# A nanobody against an Azospirillaceae phage tail collar domain

Target, a Phage Tail Collar Domain from Azospirillaceae: MSDSFIGETRYIAGTVIPEGWLKCDGAILPVKKYEALFMVIGWKYGGTPGSGENTTFALPNLMQTPEARSGMTPIIAYRGMFPQQR

Starting nanobody (VHH): QVQLQESGGGLVQAGGSLRLSCAASGGTIRNLRMAWFRQAPGKAREFAAGIGVALGITSYEDSVKGRFTISRDNAKNTMYLQMNSLKPEDTAVYYCAAARSSRGGTLDREDLYDYWGKGTQVTVSS

The predicted pose of the binder on its target:
């Protein structure tokens, strides 16, 4: 499992979150633990800006989309390859 | 490709200090995720300390937190591990590691890192 782009989002039909992915439920995460994902999405979806060991950011919350309401699980990759600009 | 060489290991009495160096060649360490792992006799290799790219982020295994400090000097292309208040339990071969600039993940996972040094022995006597 080394081909995901960090920040890539998908819907999966099951409820088991694959290794390297998180549920897009709006959770507040420590930058310290998820530094690579933070570099891709920053504070776009919330969290506590700043620097240092207690800084946080938020995941997107996709739980109210039609796909999620129909029973699919929105997920986002926190490890893999950084996306590149063209 | 980046090549890594550790130095600074040796024998030290409990309570003492050592500074490990990880000199890089074949590429810059600027903007690379890097870490120190250690392997005690008869045990699996484990994460000790990591240094990220964003916001000066560092990460430490709980047993070394407050005693070890990871840092880097981009001008010297070298990463360091300052080890204070050493205990016999810190006895291990210490490896430095670096990820490709295109790869990201959590600092404490071995599978993040593509480049590895050969290791340097640290022995802490009681």
């Amino acid at each position: 499992m080394s081909d995901s782009f960090i920040g890539e989002t998908r819907y999966i039909a099951g409820t088991v979150i694959p290794e390297g992915w998180l549920k897009c439920d709006g959770a507040i995460l420590p930058v310290k633990k998820y530094e690579a994902l933070f570099m891709v999405i920053g504070w776009k979806y919330g969290g506590t800006p700043g620097s240092g060991e207690n800084t946080t950011f938020a995941l997107p919350n996709l739980m109210q989309t039609p796909e999620a309401r129909s029973g699919m699980t929105p997920i986002i990759a926190y490890r893999g390859m950084f996306p590149q600009q063209r | 490709q980046v090549q890594l060489q550790e130095s600074g290991g040796g024998l030290v009495q409990a309570g003492g200090s050592l500074r490990l160096s990880c000199a890089a060649s074949g590429g810059t360490i600027r903007n690379l995720r890097m870490a120190w792992f250690r392997q005690a006799p008869g045990k699996a290799r484990e994460f000790a300390a990591g240094i990220g790219v964003a916001l000066g982020i560092t990460s430490y295994e709980d047993s070394v937190k407050g005693r070890f400090t990871i840092s880097r000097d981009n001008a010297k292309n070298t990463m360091y591990l300052q080890m204070n208040s050493l205990k016999p339990e810190d006895t291990a071969v210490y490896y430095c590691a670096a990820a490709r600039s295109s790869r990201g993940g959590t600092l404490d996972r071995e599978d993040l890192y593509d480049y590895w040094g050969k290791g340097t022995q640290v022995t802490v006597s009681s």

The site has a helical face, running from target V31 to M39, and a loop segment from Y78 to F82. The binder's CDR2 lies against the helical face, while its R33, in CDR1, forms a salt bridge with target E35. CDR3 follows the loop segment, pairing with it through backbone hydrogen bonds.

All structures and binding outcomes here are computed, and none has been checked by experiment. Numbering runs sequentially along each chain, without an antibody numbering scheme. Edits always name binder residues, and each round builds on the running best, initially the starting nanobody.

## CDR2 packing and CDR3 backbone pairing

Round 1. Following L55V, S102N and G104F, predicted affinity decreases sharply from the running best. Binder L55 originally packs against target F38 and W43, while S102 and G104 pair with the backbone of target F82 and G80. The variant has no dependable pose, so any lost packing or crowding from phenylalanine is conjecture.

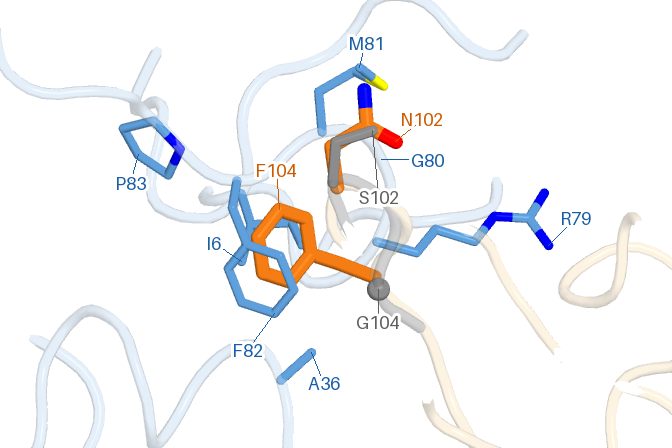
G104F and S102N overlaid on the earlier pose near target G80 and F82, with old side chains gray, new ones orange and target residues blue. Only one of the repeated predictions is pictured each time, with dashes for its possible hydrogen bonds; the discussion ignores those that don't recur across predictions.

Round 2. For the A54F, L55V and S102G variant, we'd expect binding to be much weaker than the running best's. Binder A54 sits against target E35, F38 and M39, and also hydrogen-bonds to E35 through its backbone. A ring may be too large for that spot, though no reliable complex emerges to show it.

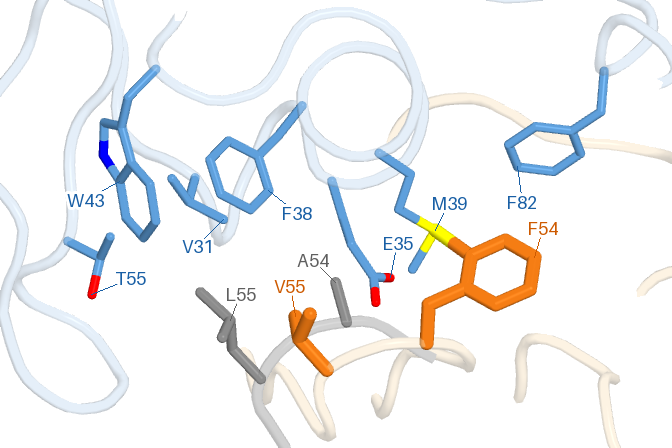
A54F and L55V beside target E35, F38, M39 and W43.

Round 3. Against the running best, the set I57F, S102L, G104S and L107F likely loses heavily on binding. Binder I57 rests on target V31, K32 and E35, whereas L107 has no steady contact. Three side chains grow and a glycine is lost, but the placement becomes too uncertain to separate their effects.

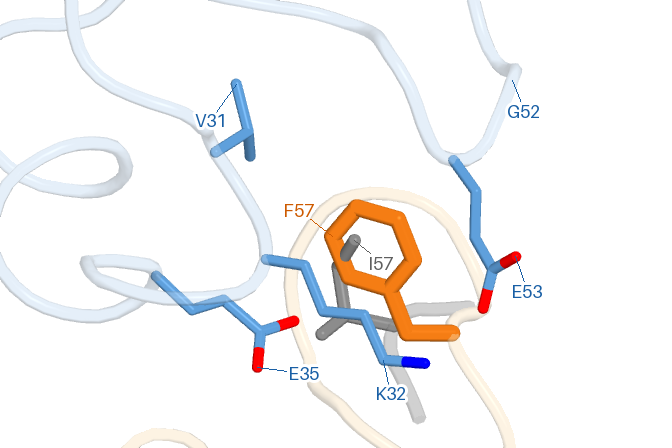
I57F near target V31, K32 and E35.

Round 4. Introduced together, A54S, I57F, T58Y and G104N are a large predicted setback for binding. Serine adds polarity where binder A54 meets the greasy target F38 and M39, and two rings arrive near target K32. Either could disturb CDR2, but the model offers no trustworthy new contacts.

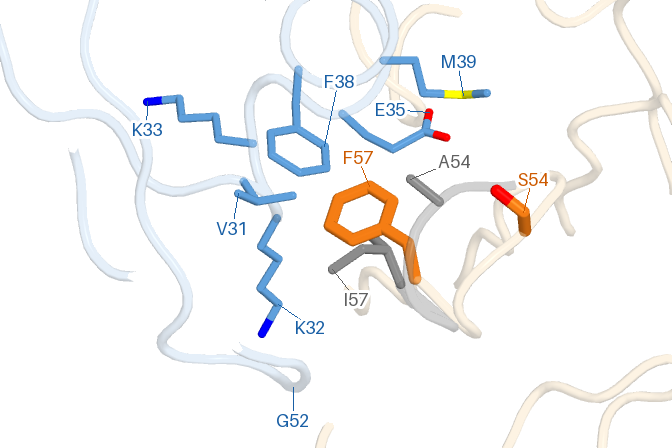
I57F and A54S overlaid on the earlier pose, by target V31, E35 and F38.

## The binder residues around target E35

Round 5. Where R33N, S102V and R103V are made, modelled affinity falls steeply. Binder R33 both pairs with target E35 and packs on F82, and R103 lies against target M81. Short, neutral asparagine cannot supply the salt bridge, which may help explain why no clear binding mode remains.

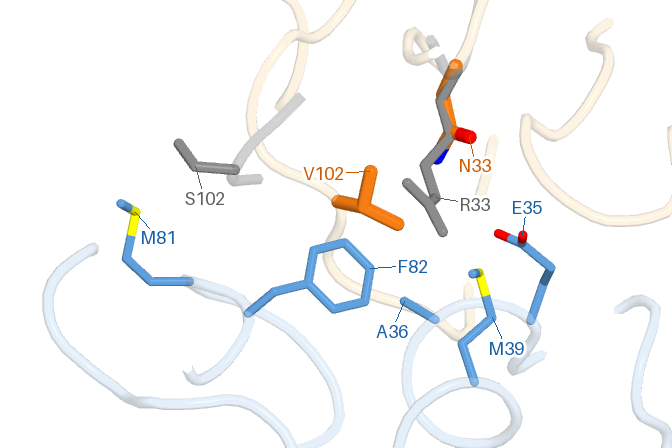
S102V and R33N overlaid on the earlier pose, near target E35 and F82.

Round 6. Computationally, the binder carrying R33N, S102Y, G104N and G105H compares very unfavorably with the running best, and its position is unresolved. The charge facing target E35 is removed again. Both CDR3 glycines also gain side chains, including G105, which only grazes target A36, Y78 and R79 and may have little room.

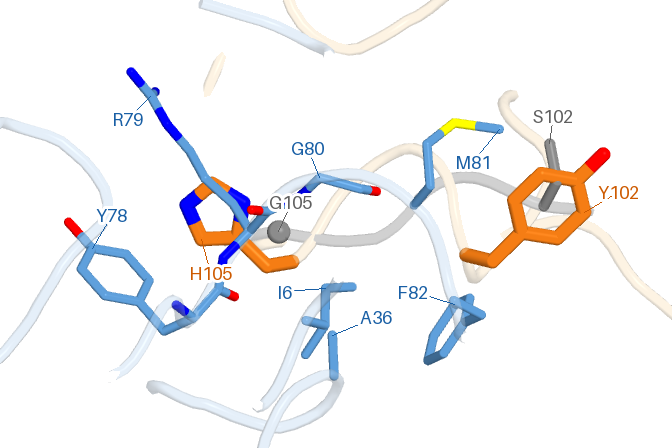
S102Y and G105H overlaid on the earlier pose, along target Y78 to F82.

Round 7. Following G52A, G104W and R109T, predicted affinity drops far below the running best's. Binder G52 lies just within reach of target E35. Binder R109 has a mixed role, attracted to target E19 but close to the like charge of R79. Removing that repulsion does not rescue a variant that replaces two glycines and has no convincing pose.

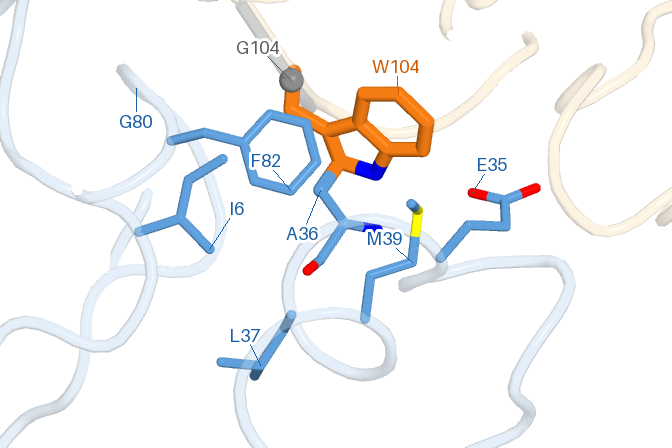
G104W among target I6, A36, G80 and F82.

Round 8. For G52R, I57V and T58E, we'd expect much weaker binding than the running best's. The new charges look complementary, with arginine near target E35 and glutamate near target K32, yet no stable arrangement is predicted. Arginine may simply not fit where glycine sits, and valine offers less packing surface than binder I57.

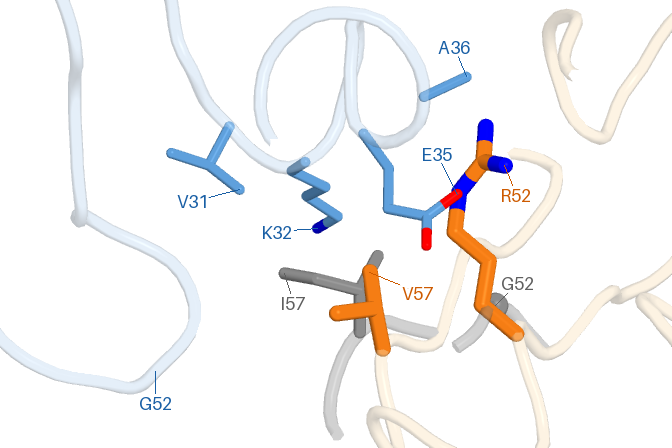
I57V and G52R overlaid on the earlier pose, beside target V31, K32 and E35.

Round 9. Against the running best, the set R33Y, V53N, T58D and D111W likely loses on binding by a wide margin. It removes the binder's charged partners for target E35 and R79, and puts a polar group where V53 packs on target M39. Those losses plausibly explain the uncertain docking. The starting nanobody remains the running best.

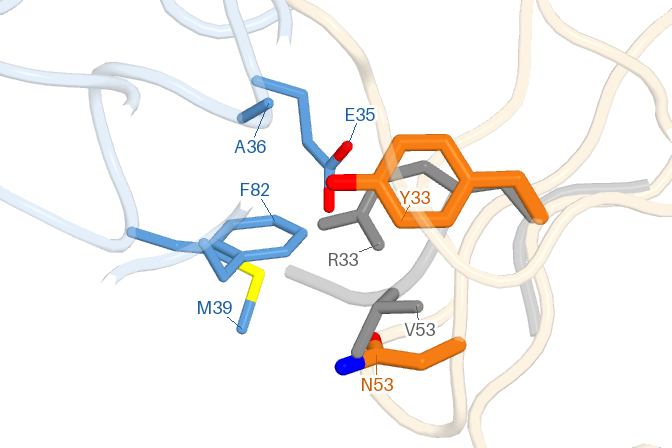
R33Y and V53N overlaid on the earlier pose, near target E35, M39 and F82.

## CDR3 and the basic target residues K33 and R79

Round 10. Introduced together, S59D, R103F and R109D are a predicted improvement for binding. Binder S59 only brushes target K32, but D59 packs against target K33 and forms a salt bridge with it. Binder F103 spreads over target R79, G80 and M81, where arginine covers M81 alone. Binder D109 gives up the bridge to target E19 and turns repulsion from R79 into a salt bridge.

Elsewhere, binder D111 loses its own bridge to target R79, and T106 adds packing on target Y34. The likely lesson is that this basic patch suits acidic and neutral partners, although no edit can be credited alone. All three carry forward into the new running best.

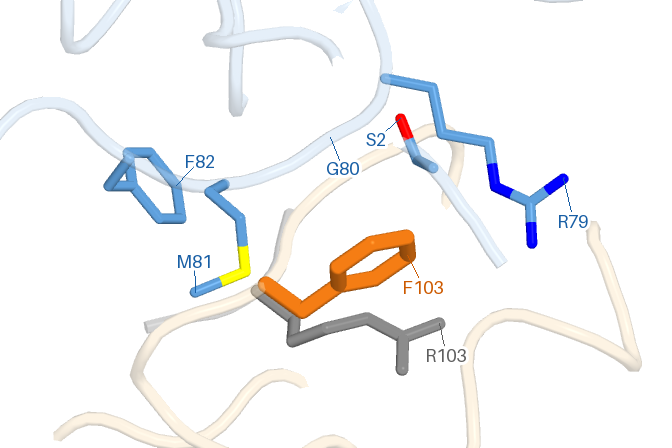
R103F beside target R79, G80 and M81.

Round 11. Where R33V, G104N and D109E are made, computed affinity falls sharply and the pose becomes unreliable. Glutamate keeps the charge facing target R79, with a longer reach. The more drastic changes are the loss of the arginine serving target E35 and of the glycine paired with target G80, so these are the stronger suspects.

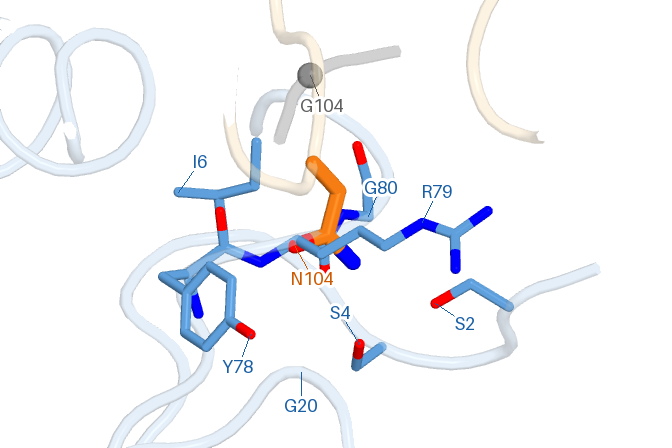
G104N overlaid on the earlier pose, near target I6, R79 and G80.

Round 12. Computationally, the binder carrying V53A, L55F, F103Y and G104D fares far worse than the running best. Alanine trims the side chain meeting target M39, and phenylalanine enlarges the one meeting F38. Aspartate brings a charge beside the target G80 backbone pairing. With no well-defined complex, the small change to tyrosine cannot be judged separately.

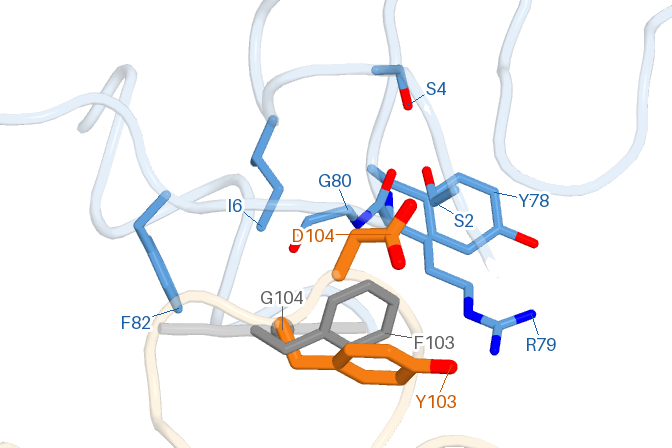
G104D and F103Y overlaid on the earlier pose, by target I6, R79 and G80.

Round 13. Following S101T, F103R and G105P, predicted affinity decreases greatly from the running best. Binder S101 hardly reaches target F82, and the reversal at 103 removes the ring lying on target R79 to M81. Because the starting design docks with arginine there, proline's restriction of the backbone seems a likelier reason that this variant finds no secure placement.

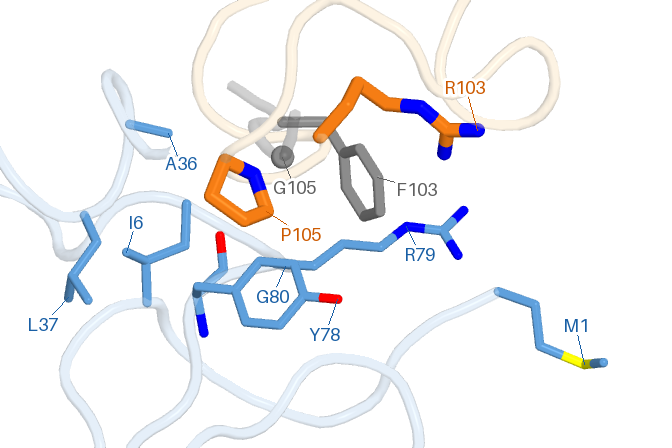
G105P and F103R overlaid on the earlier pose, near target A36, Y78 and R79.

Round 14. For the I57T, S102N, D108E and D111T variant, we'd expect binding to be stronger than the running best's. Binder T57 keeps isoleucine's packing on target V31, K32 and E35, and its hydroxyl may suit those charged surroundings. Binder N102 preserves the backbone bond to target F82, so S102N alone is unlikely to explain round 1.

Binder D111 has only slight contact with target R79 by this stage, whereas T111 makes hydrogen bonds to it, one involving backbone. Binder R33 also gains packing on target E35. These gains apparently outweigh the salt bridge to target K33 that D108 makes and E108 loses. All four edits join the running best.

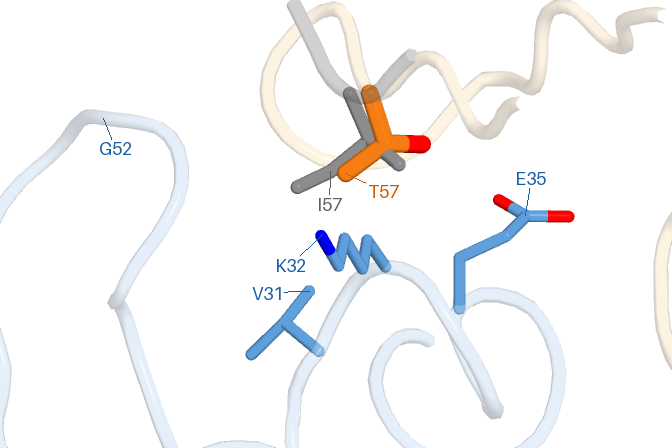
I57T beside target V31, K32 and E35.

## The CDR3 glycines and their neighbors

Round 15. Against the running best, the set G105A, T106V and L107R likely loses badly on binding. Binder T106 packs on target Y34 and Y78, and valine has nearly the same shape. Arginine at 107 comes near both target K32 and E35, and alanine may crowd the gap by target A36. No credible pose distinguishes these possibilities.

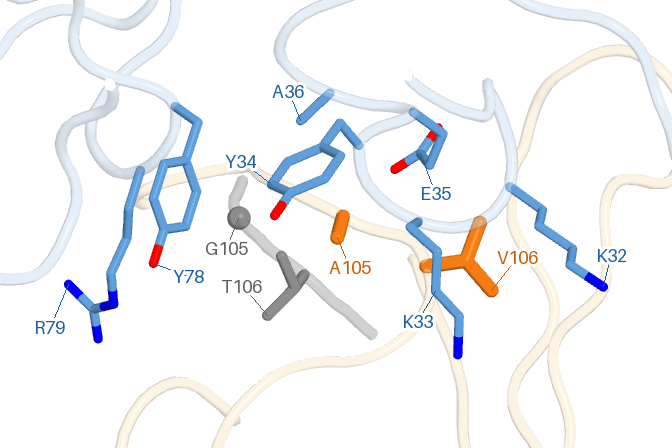
T106V and G105A overlaid on the earlier pose, near target Y34, A36 and Y78.

Round 16. Introduced into this binder, G52T, T57R, G104A and G105S are a major predicted setback, leaving the binding geometry undetermined. Three glycines close to the target gain side chains, which may cost space or backbone freedom even when the additions are small. Arginine at 57 also brings positive charge toward target K32.

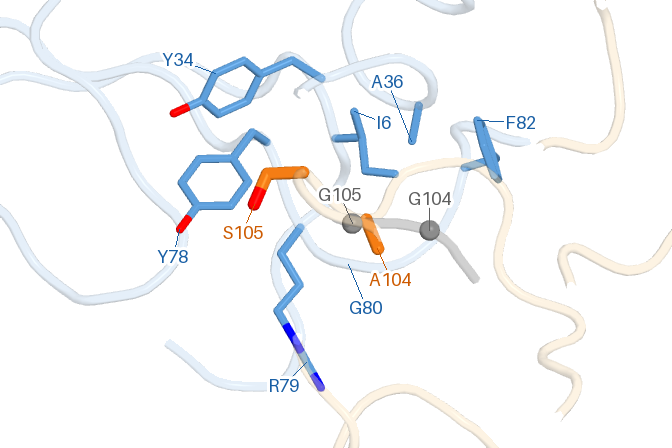
G104A and G105S overlaid on the earlier pose, by target A36, Y78 and G80.

Round 17. Where N102F, G104Y and L107W are made, modelled affinity plunges. Binder N102 and G104 hold target F82 and G80 through backbone bonds, while L107 merely skims target K32 and E35. Three large rings may reshape CDR3 enough to spoil that pairing, though the prediction is too uncertain to show how.

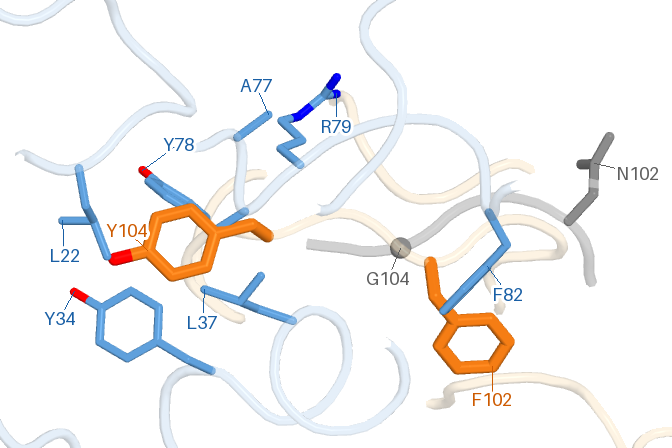
G104Y and N102F overlaid on the earlier pose, near target Y78, R79 and F82.

Round 18. Computationally, the binder carrying S101K, F103W, G104L and D109F compares very poorly with the running best. It removes the acid paired with target R79, adds a positive charge to CDR3 and enlarges both residues meeting target G80. Any of these could account for its failure to settle on the target.

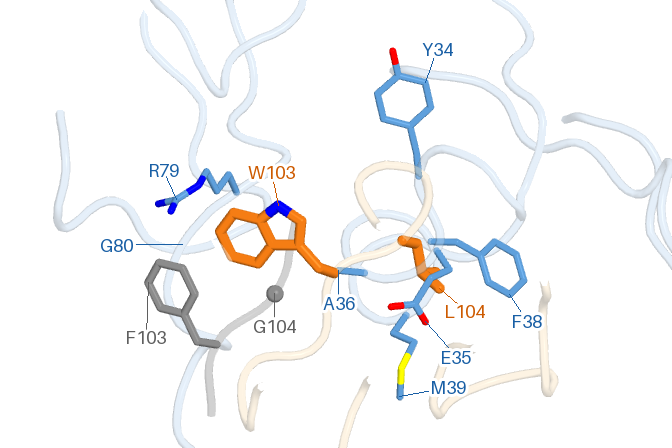
G104L and F103W overlaid on the earlier pose, near target A36, R79 and G80.

Round 19. Following V53M, T57I, G104H and T106V, predicted affinity is far lower than the running best's, although a pose survives. Binder M53 keeps its backbone bond to target E35 and packing on M39, adding packing on E35. Binder V106 still meets target Y34 and Y78, but I57 misses target V31.

Binder H104 retains the bond to target G80 and gains packing on target I6, A36 and F82. Meanwhile, binder R33 loses its salt bridge and all its packing on target E35 and F82. One inference is that histidine or methionine displaces R33, trading a valuable interaction for less useful contact.

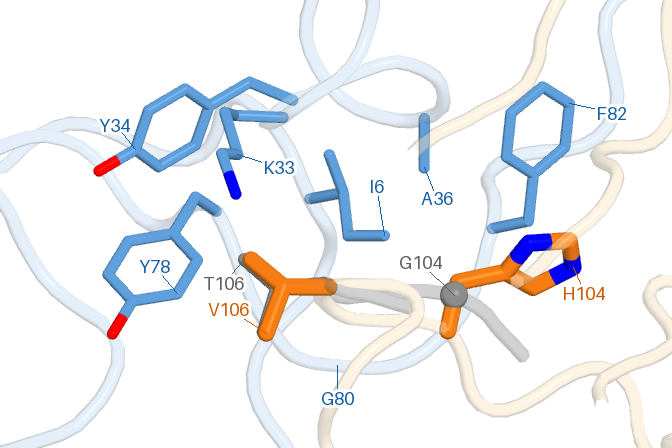
G104H and T106V among target I6, Y34, A36, Y78 and F82.

## What this target wants

The best design overall comes from round 14 and carries I57T, S59D, S102N, R103F, D108E, R109D and D111T. It has a confidently modelled interface and is predicted to bind far better than the start.

Final sequence: QVQLQESGGGLVQAGGSLRLSCAASGGTIRNLRMAWFRQAPGKAREFAAGIGVALGTTDYEDSVKGRFTISRDNAKNTMYLQMNSLKPEDTAVYYCAAARSNFGGTLEDETLYDYWGKGTQVTVSS

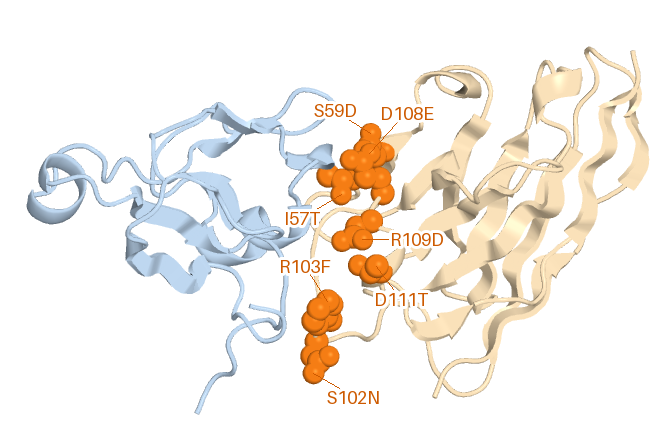
The whole final complex, with the target pale blue, the binder pale orange and side chains that differ from the start as orange spheres.

On the helical face, the predictions favor surrounding target E35 with binder R33 and the backbone of V53 and A54. They favor modest hydrophobic side chains at binder 53 to 55 against target F38, M39 and W43, a compact residue such as threonine at 57, and an acid at 59 for target K33.

Along the loop segment, they favor intact backbone pairing from binder 102 and 104 to target F82 and G80, with phenylalanine at 103 and threonine at 106 against target Y34 and Y78. Target R79 is best served by an acid at binder 109 and a hydrogen-bonding residue at 111.

The predictions argue against replacing binder R33, G52, G104 or G105, since every variant that does so fares far worse. Those edits always come with others, so each warning rests on a recurring pattern. Added bulk deserves particular caution, because new packing can come with the loss of the salt bridge to target E35.